Student: The site centres on an aromatic ring, a phenylalanine on a helix of a cytidyltransferase-like domain-containing protein.

Target: MADAKKSRKRKRVGITAGAFDLCHAGHFLMFDEARRACDYLIVCLQEDPSRDRPEKNKPVMTLAERMIILRGIKYIDEIVPYKTERDLYNILRTRKPDIRIIGADWRGKLFTGHDLPIKMHYNSRSHNYSSSALRERVWKEENAKRTKSKKSRRSK

Starting binder: MTDEEFNEAMGEIIRNAYPGATPGDIDEIIREAEEDAEILKDVPEFERFMLIMIDNLRAYRDELEAEEAAQ

Computed backbone of the complex, before any changes:
Amino acid sequence: MADAKKSRKRKRVGITAGAFDLCHAGHFLMFDEARRACDYLIVCLQEDPSRDRPEKNKPVMTLAERMIILRGIKYIDEIVPYKTERDLYNILRTRKPDIRIIGADWRGKLFTGHDLPIKMHYNSRSHNYSSSALRERVWKEENAKRTKSKKSRRSK
Amino acid sequence: MTDEEFNEAMGEIIRNAYPGATPGDIDEIIREAEEDAEILKDVPEFERFMLIMIDNLRAYRDELEAEEAAQ
């Protein structure tokens, strides 16, 4: 009798945010946890994290390229590009998601929207990002080529 | 987006992401992607994404080897 009413519906809206450049296992593990944590997933896609945090690299892929990859993930319901951390704060404040999914390395740190009354889900399966290492090596080789070129021109 | 369309887009993205890469650089990226695919064994839809990326990385590596041989 009463147990048959289990199908009653509740839409849980989740948000995760990031640049999602050169997607790797860490990103996909987070998306897998997110799909189990909510019924409607909004991905806020940061155009260029180096704009607010100069120590961060500019994305290797264009915004359009990252959109293409994210559209390949069928349970992402909405992709919302944003420019600044203030833009993300406003998205969080106005969309009022039921849950925010973020990397476990942010536990106990100040992140955009930490002061909003939003339930947090910290990834349980996060690990070191090996694609970051690859991207960094390519950047170092490009910088080394430019540095060597300038140095050989002005070796005096 | 169809699987075929996604695969073509992935190939273009990979070639744009690693300008100036050597075949050896791509080999290292492939090894790391294979480790990622192993981590994702219990999440088959994402393992499949990694396998598509690996296939495109291998194709790009072969192009770079051919370019080096033709120098």

How do they meet?

Tutor: That ring, the target's Phe28, lies against Leu40, Phe46, Phe49 and Met50 of the three-helix minibinder. All structures and binding changes here come from computation, not from the lab.

Student: The first step swaps the binder's Glu28 to Arg, Phe46 to Tyr and Phe49 to His. What happens?

Tutor: Predicted binding is sharply reduced, with no reliable pose. Glu28 originally touches the target's Leu134, and both phenylalanines meet its Phe28. Making that contact more polar may hurt, but no single swap can be blamed.

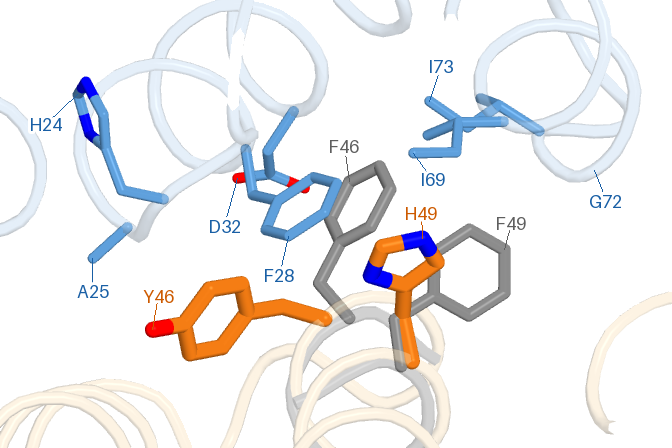
Phe46 to Tyr and Phe49 to His, overlaid on the earlier pose near target Phe28, with old side chains gray, new ones orange and target residues blue. In every panel, a dashed line is a polar contact in that particular model; the text goes by what most predictions agree on, which may be fewer bonds.

Student: What about Glu45 to Ala, in helix 3?

Tutor: It is predicted to be neutral, so the starting design stays. A salt bridge to the target's Arg35 disappears, apparently at little cost.

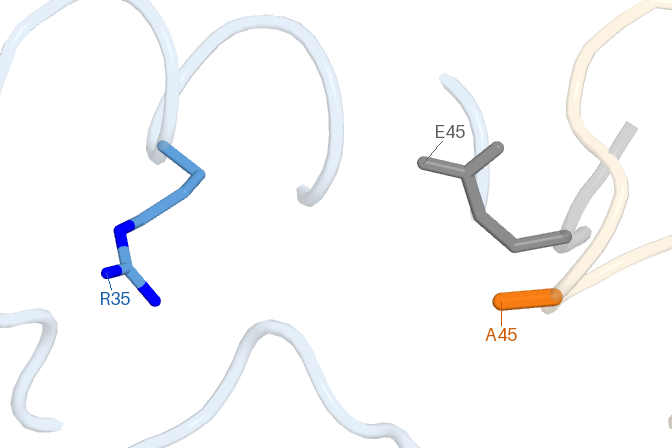
Glu45 to Ala, with target Arg35.

Student: And Phe46 to Tyr alone?

Tutor: Predicted binding improves, making this the best design so far. The ring keeps the target's Phe28 but trades Phe31, Ile73 and Tyr75 for His24 and Ala25. Its hydroxyl may suit these more polar surroundings, though new hydrogen bonds to the target's Glu142 and Arg146 also appear elsewhere.

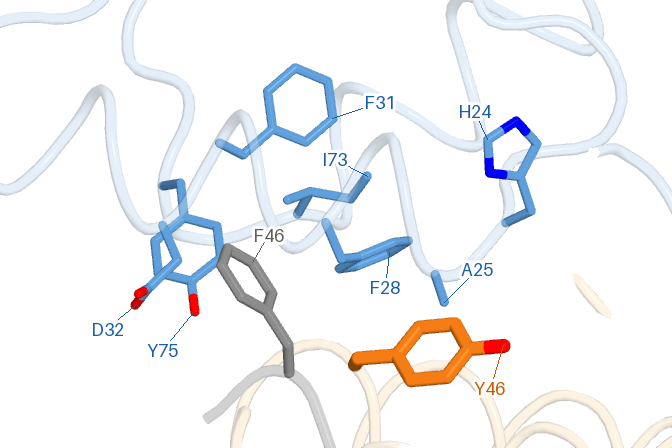
Phe46 to Tyr, with target His24, Ala25, Phe28, Phe31, Ile73 and Tyr75.

Student: Further along helix 3, Met53 to Gln?

Tutor: This is expected to enhance affinity and is carried forward. Both side chains only graze the target's Arg135, so the contacts don't explain the gain.

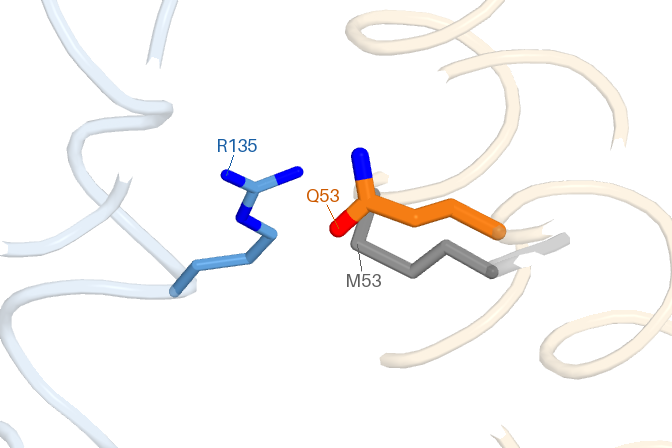
Met53 to Gln, with target Arg135.

Student: How do Asn16 to Arg and Asp25 to Glu fare together?

Tutor: The pair is predicted to be strongly deleterious, although Glu25 gains a salt bridge to the target's Arg137. Like the asparagine, Arg16 skims the target's Arg146, and it also brushes Glu142. Repulsion between the arginines is possible but unproven.

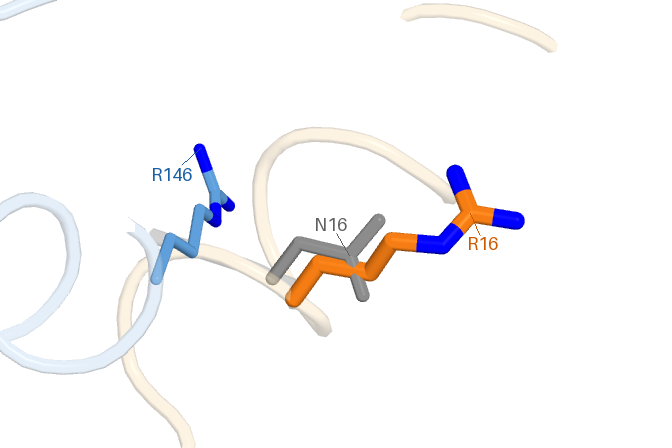
Asn16 to Arg, with target Arg146.

Student: What does Glu45 to Ala do in the current design?

Tutor: Predicted binding falls steeply, and no dependable pose emerges. Glu45 now rests against the target's Phe28, Ile73, Lys74 and Tyr75 and hydrogen bonds to the Lys74 backbone. Alanine probably cannot replace that support, so the same swap can matter differently once its surroundings change.

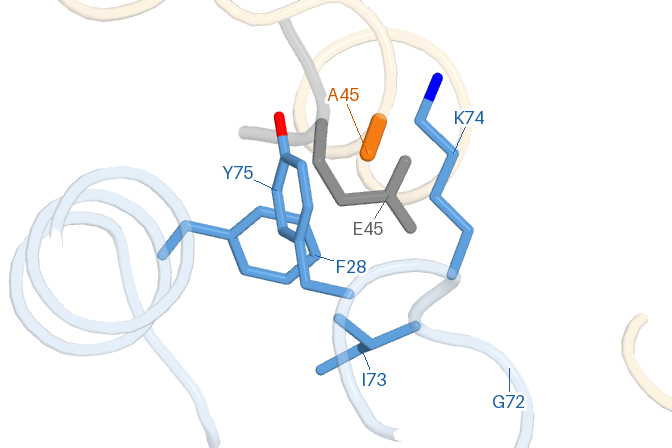
Glu45 to Ala, with target Phe28, Ile73, Lys74 and Tyr75.

Student: Next come Ile13 to Gly, Ala17 to Ile and Val43 to Leu.

Tutor: They are expected to reduce affinity greatly, leaving the pose unresolved. Beforehand, Ile13 sits on the target's Ile68 and Ile69, Ala17 meets Trp139, and Val43 lies near Asp32. Glycine removes a hydrophobic side chain and tends to loosen helices, though either larger replacement could also cause crowding.

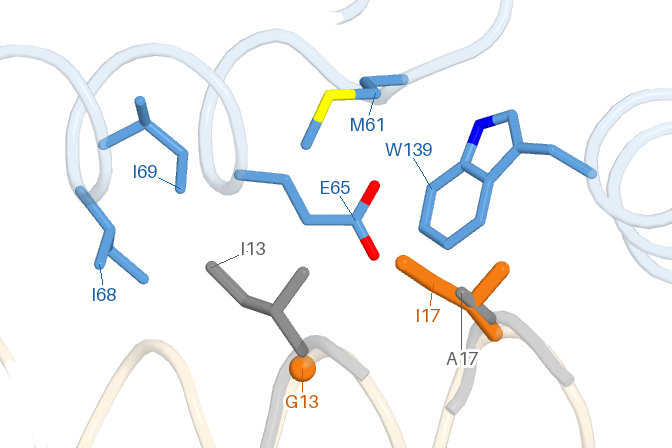
Ile13 to Gly and Ala17 to Ile, overlaid on the earlier pose, with target Ile68, Ile69 and Trp139.

Student: And Tyr46 to Phe?

Tutor: Predicted binding is reduced, so tyrosine stays. Both rings touch the target's His24, Ala25 and Phe28. The hydroxyl seems useful here, though no specific contact shows why.

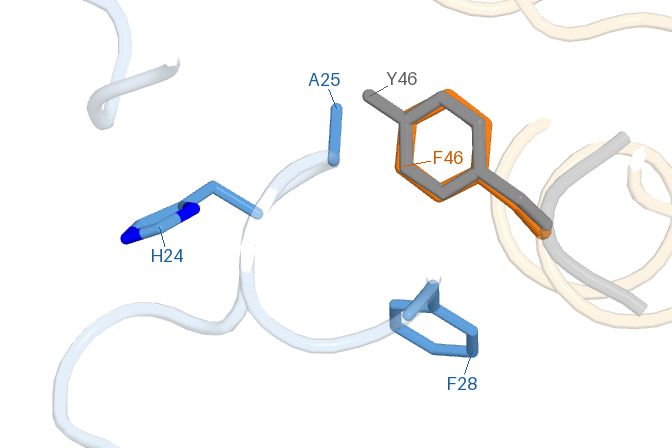
Tyr46 to Phe, with target His24, Ala25 and Phe28.

Student: What about Glu45 to Lys, Tyr46 to Gly and Gln53 to Trp?

Tutor: The combination is predicted to be beneficial and becomes the best design so far. The binder shifts. Lys45 keeps the target's Lys74 and Tyr75 as neighbors, Gly46 gives up most of the ring's contacts, and Trp53 reaches Cys23. In helix 1, Asn16 hydrogen bonds to the target's Glu65. Moving bulk along helix 3 may allow a better fit, but the credit belongs to the set.

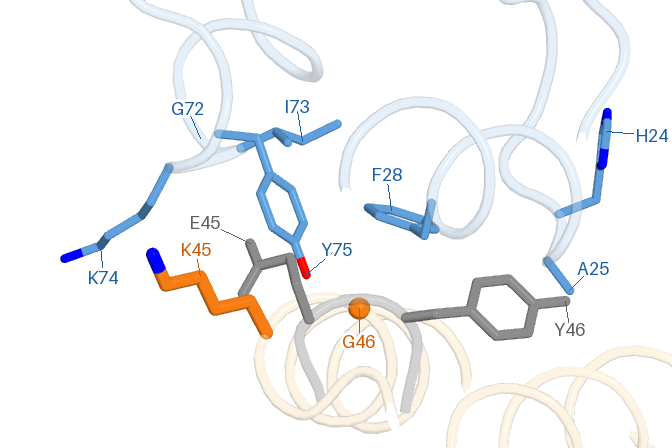
Glu45 to Lys and Tyr46 to Gly, with target His24, Ala25, Phe28, Lys74 and Tyr75.

Student: Then Lys45 to Ala?

Tutor: Predicted binding is essentially unchanged, and lysine is retained. Alanine still touches the target's Lys74 and Tyr75, suggesting that this pose needs neither length nor charge here.

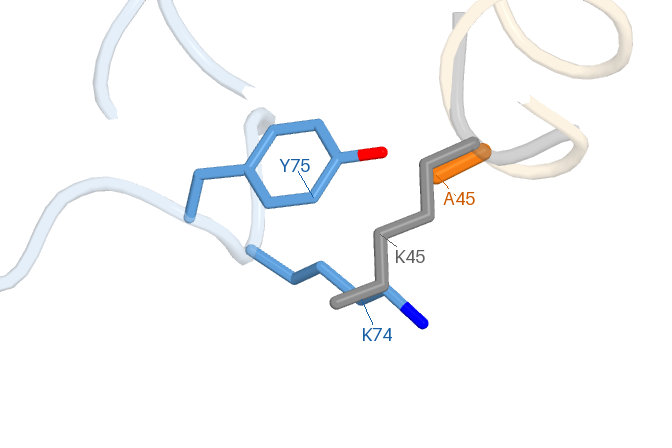
Lys45 to Ala, with target Lys74 and Tyr75.

Student: And Gly46 to Phe?

Tutor: A large drop in affinity is expected. Where glycine scarcely meets the target, the ring contacts Phe28, Phe31, Asp32, Ile73 and Tyr75. More contact need not mean a better fit: a ring tolerated earlier may crowd the arrangement that includes Trp53.

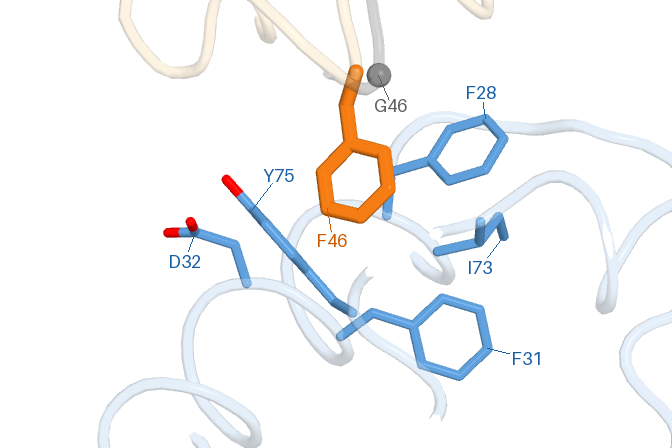
Gly46 to Phe, with target Phe28, Phe31, Asp32, Ile73 and Tyr75.

Student: How about Tyr18 to Leu with Val43 to Asn?

Tutor: Predicted binding is much reduced. Position 18 moves from the target's Arg135 to Leu134 and Val138. In the binder's loop, Asn43 hydrogen bonds to the target's Tyr75 and to Asp32, which valine simply leans on. The binder shifts, losing contacts with the target's Cys23, His24 and Arg125, which may outweigh the new bonds.

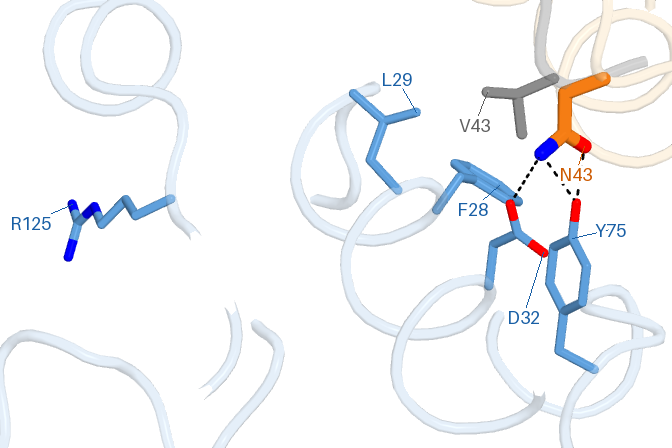
Val43 to Asn, with target Asp32, Tyr75 and Arg125.

Student: Now Asn16 to Arg with Pro19 to Ala?

Tutor: These are expected to enhance affinity, and both are carried forward. Arg16 replaces asparagine's hydrogen bond to the target's Glu65 with a salt bridge, and also hydrogen bonds to the Val60 backbone. Position 19 only brushes the target's Glu142 either way. Arginine is the likelier contributor, now facing an acid instead of Arg146, but it isn't tested alone.

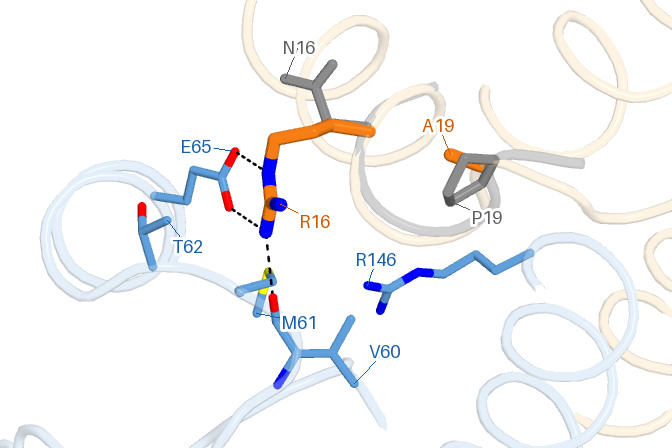
Asn16 to Arg and Pro19 to Ala, with target Val60, Glu65 and Arg146.

Student: What of Ile13 to Leu, Ala17 to Tyr and Asp36 to Phe?

Tutor: They are predicted to be severely deleterious, with no trustworthy pose. Ile13 normally nestles among the target's Met61, Glu65, Ile68 and Ile69, while Ala17 lies near Leu22 and Val60. Asp36, in helix 2, hydrogen bonds to the target's His127 and Ala25 backbone. Phenylalanine's ring cannot make those bonds, which is one plausible cause.

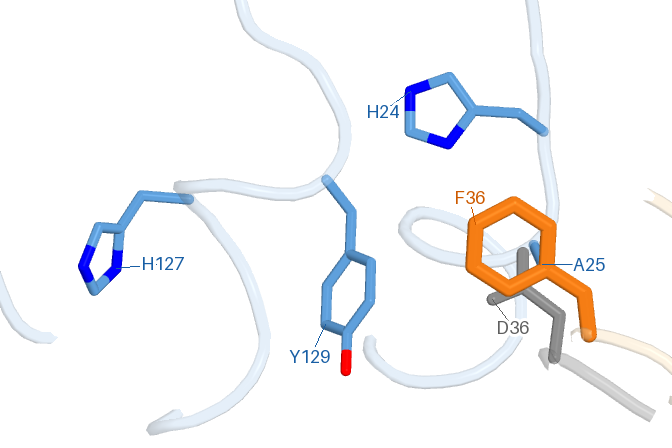
Asp36 to Phe, with target His24, Ala25 and His127.

Student: And Asp25 to Tyr with Val43 to Ala?

Tutor: Predicted binding drops substantially. Tyr25 escapes aspartate's like-charge encounter with the target's Glu141, reaching Trp139 and the Arg135 backbone. Ala43 still touches the target's Asp32 and adds a backbone bond to Tyr75. However, the binder's Ile29 loses Leu134 and its Asp42 loses a salt bridge to Arg125, perhaps the greater cost.

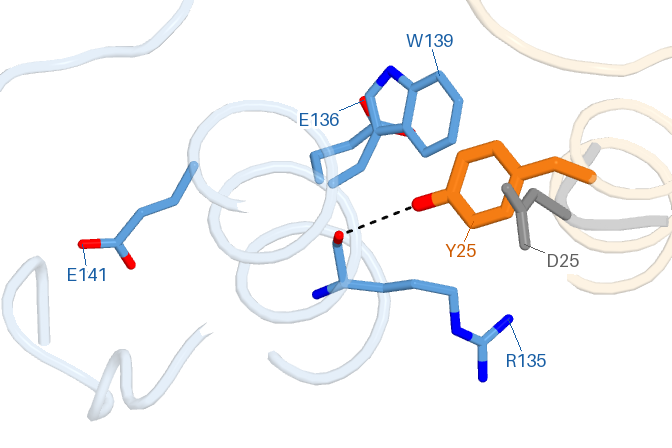
Asp25 to Tyr, with target Arg135, Trp139 and Glu141.

Student: Asp25 to Pro, by itself?

Tutor: The swap is predicted to be neutral and isn't adopted. Proline removes the negative charge near the target's Glu141, so that repulsion seems minor.

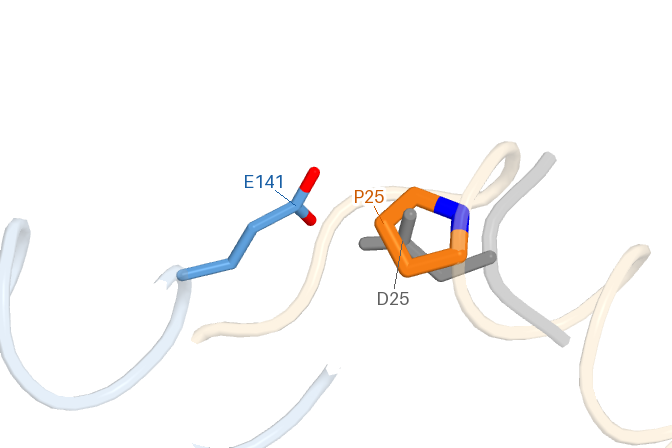
Asp25 to Pro, with target Glu141.

Student: What about Ile13 to Leu, Arg16 to Lys and Asp42 to Asn?

Tutor: These are expected to reduce affinity greatly. The pose shifts, and Leu13 keeps the target's Glu65 and Ile69 but loses Met61 and Ile68. Lys16 holds neither Glu65 nor Val60, and uncharged Asn42 loses Arg125. Each swap looks conservative, yet branching, arginine's broad hydrogen-bonding group and charge may all matter.

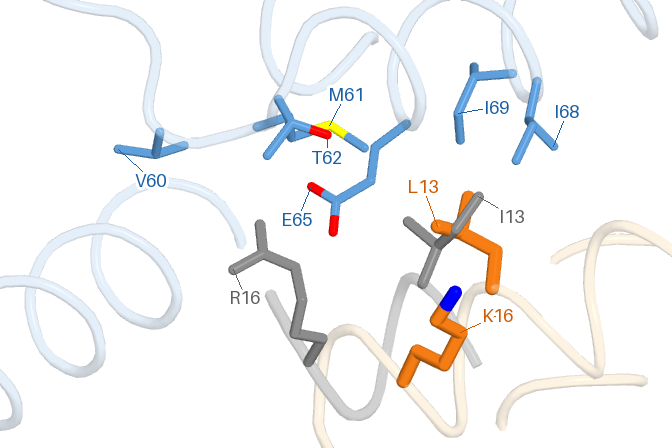
Ile13 to Leu and Arg16 to Lys, with target Val60, Met61, Glu65, Ile68 and Ile69.

Student: And the binder's Glu32 to Lys with Asp36 to Gln?

Tutor: Predicted binding is reduced. Position 32 loses its faint contact with the target's Leu134. Gln36 keeps the bond to the target's Ala25 backbone and touches Tyr129, but lets go of His127. A short, charged carboxylate may fit better, though the lysine could contribute.

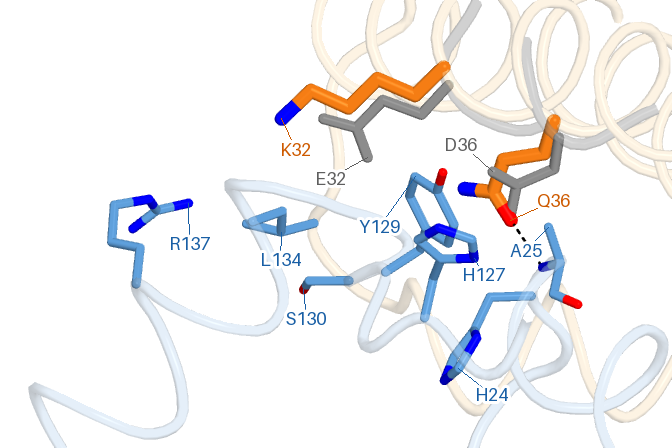
Asp36 to Gln and Glu32 to Lys, with target Ala25, His127, Tyr129 and Leu134.

Student: Which design comes out best overall?

Tutor: The one carrying Arg16, Ala19, Lys45, Gly46 and Trp53. Its predicted binding is greatly improved over the start, and its interface is modelled with confidence.

Final binder: MTDEEFNEAMGEIIRRAYAGATPGDIDEIIREAEEDAEILKDVPKGERFMLIWIDNLRAYRDELEAEEAAQ

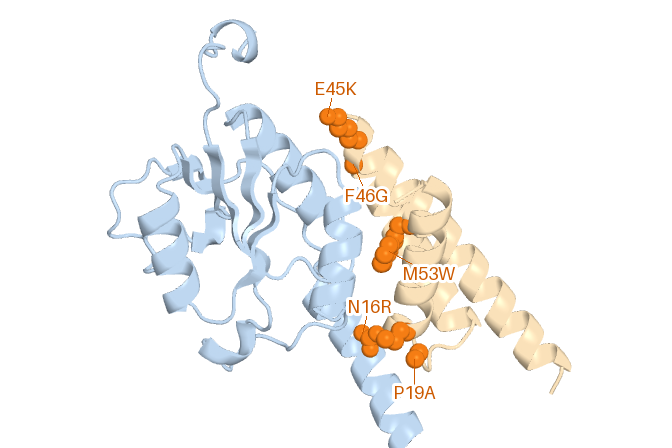
The final complex, with the target pale blue, the binder pale orange and side chains that differ from the start as orange spheres.

Student: So what does this target want?

Tutor: The predictions favor hydrophobic cover over two patches. The binder's Phe6, Met10 and Ile13 cover the area around the target's Ile69, while Leu40, Phe49 and Met50 surround Phe28, with Trp53 extending to Leu22 and Cys23.

Around these, they favor well-placed charges: binder Arg16 at the target's Glu65 and Val60, Asp36 at Ala25 and His127, and Asp42 at Arg125. That evidence comes from grouped swaps, so individual credit is uncertain.

In the final pose, position 45 tolerates alanine and position 25 proline. The predictions argue against restoring phenylalanine at 46, and against gaining a new bond at the expense of established contacts.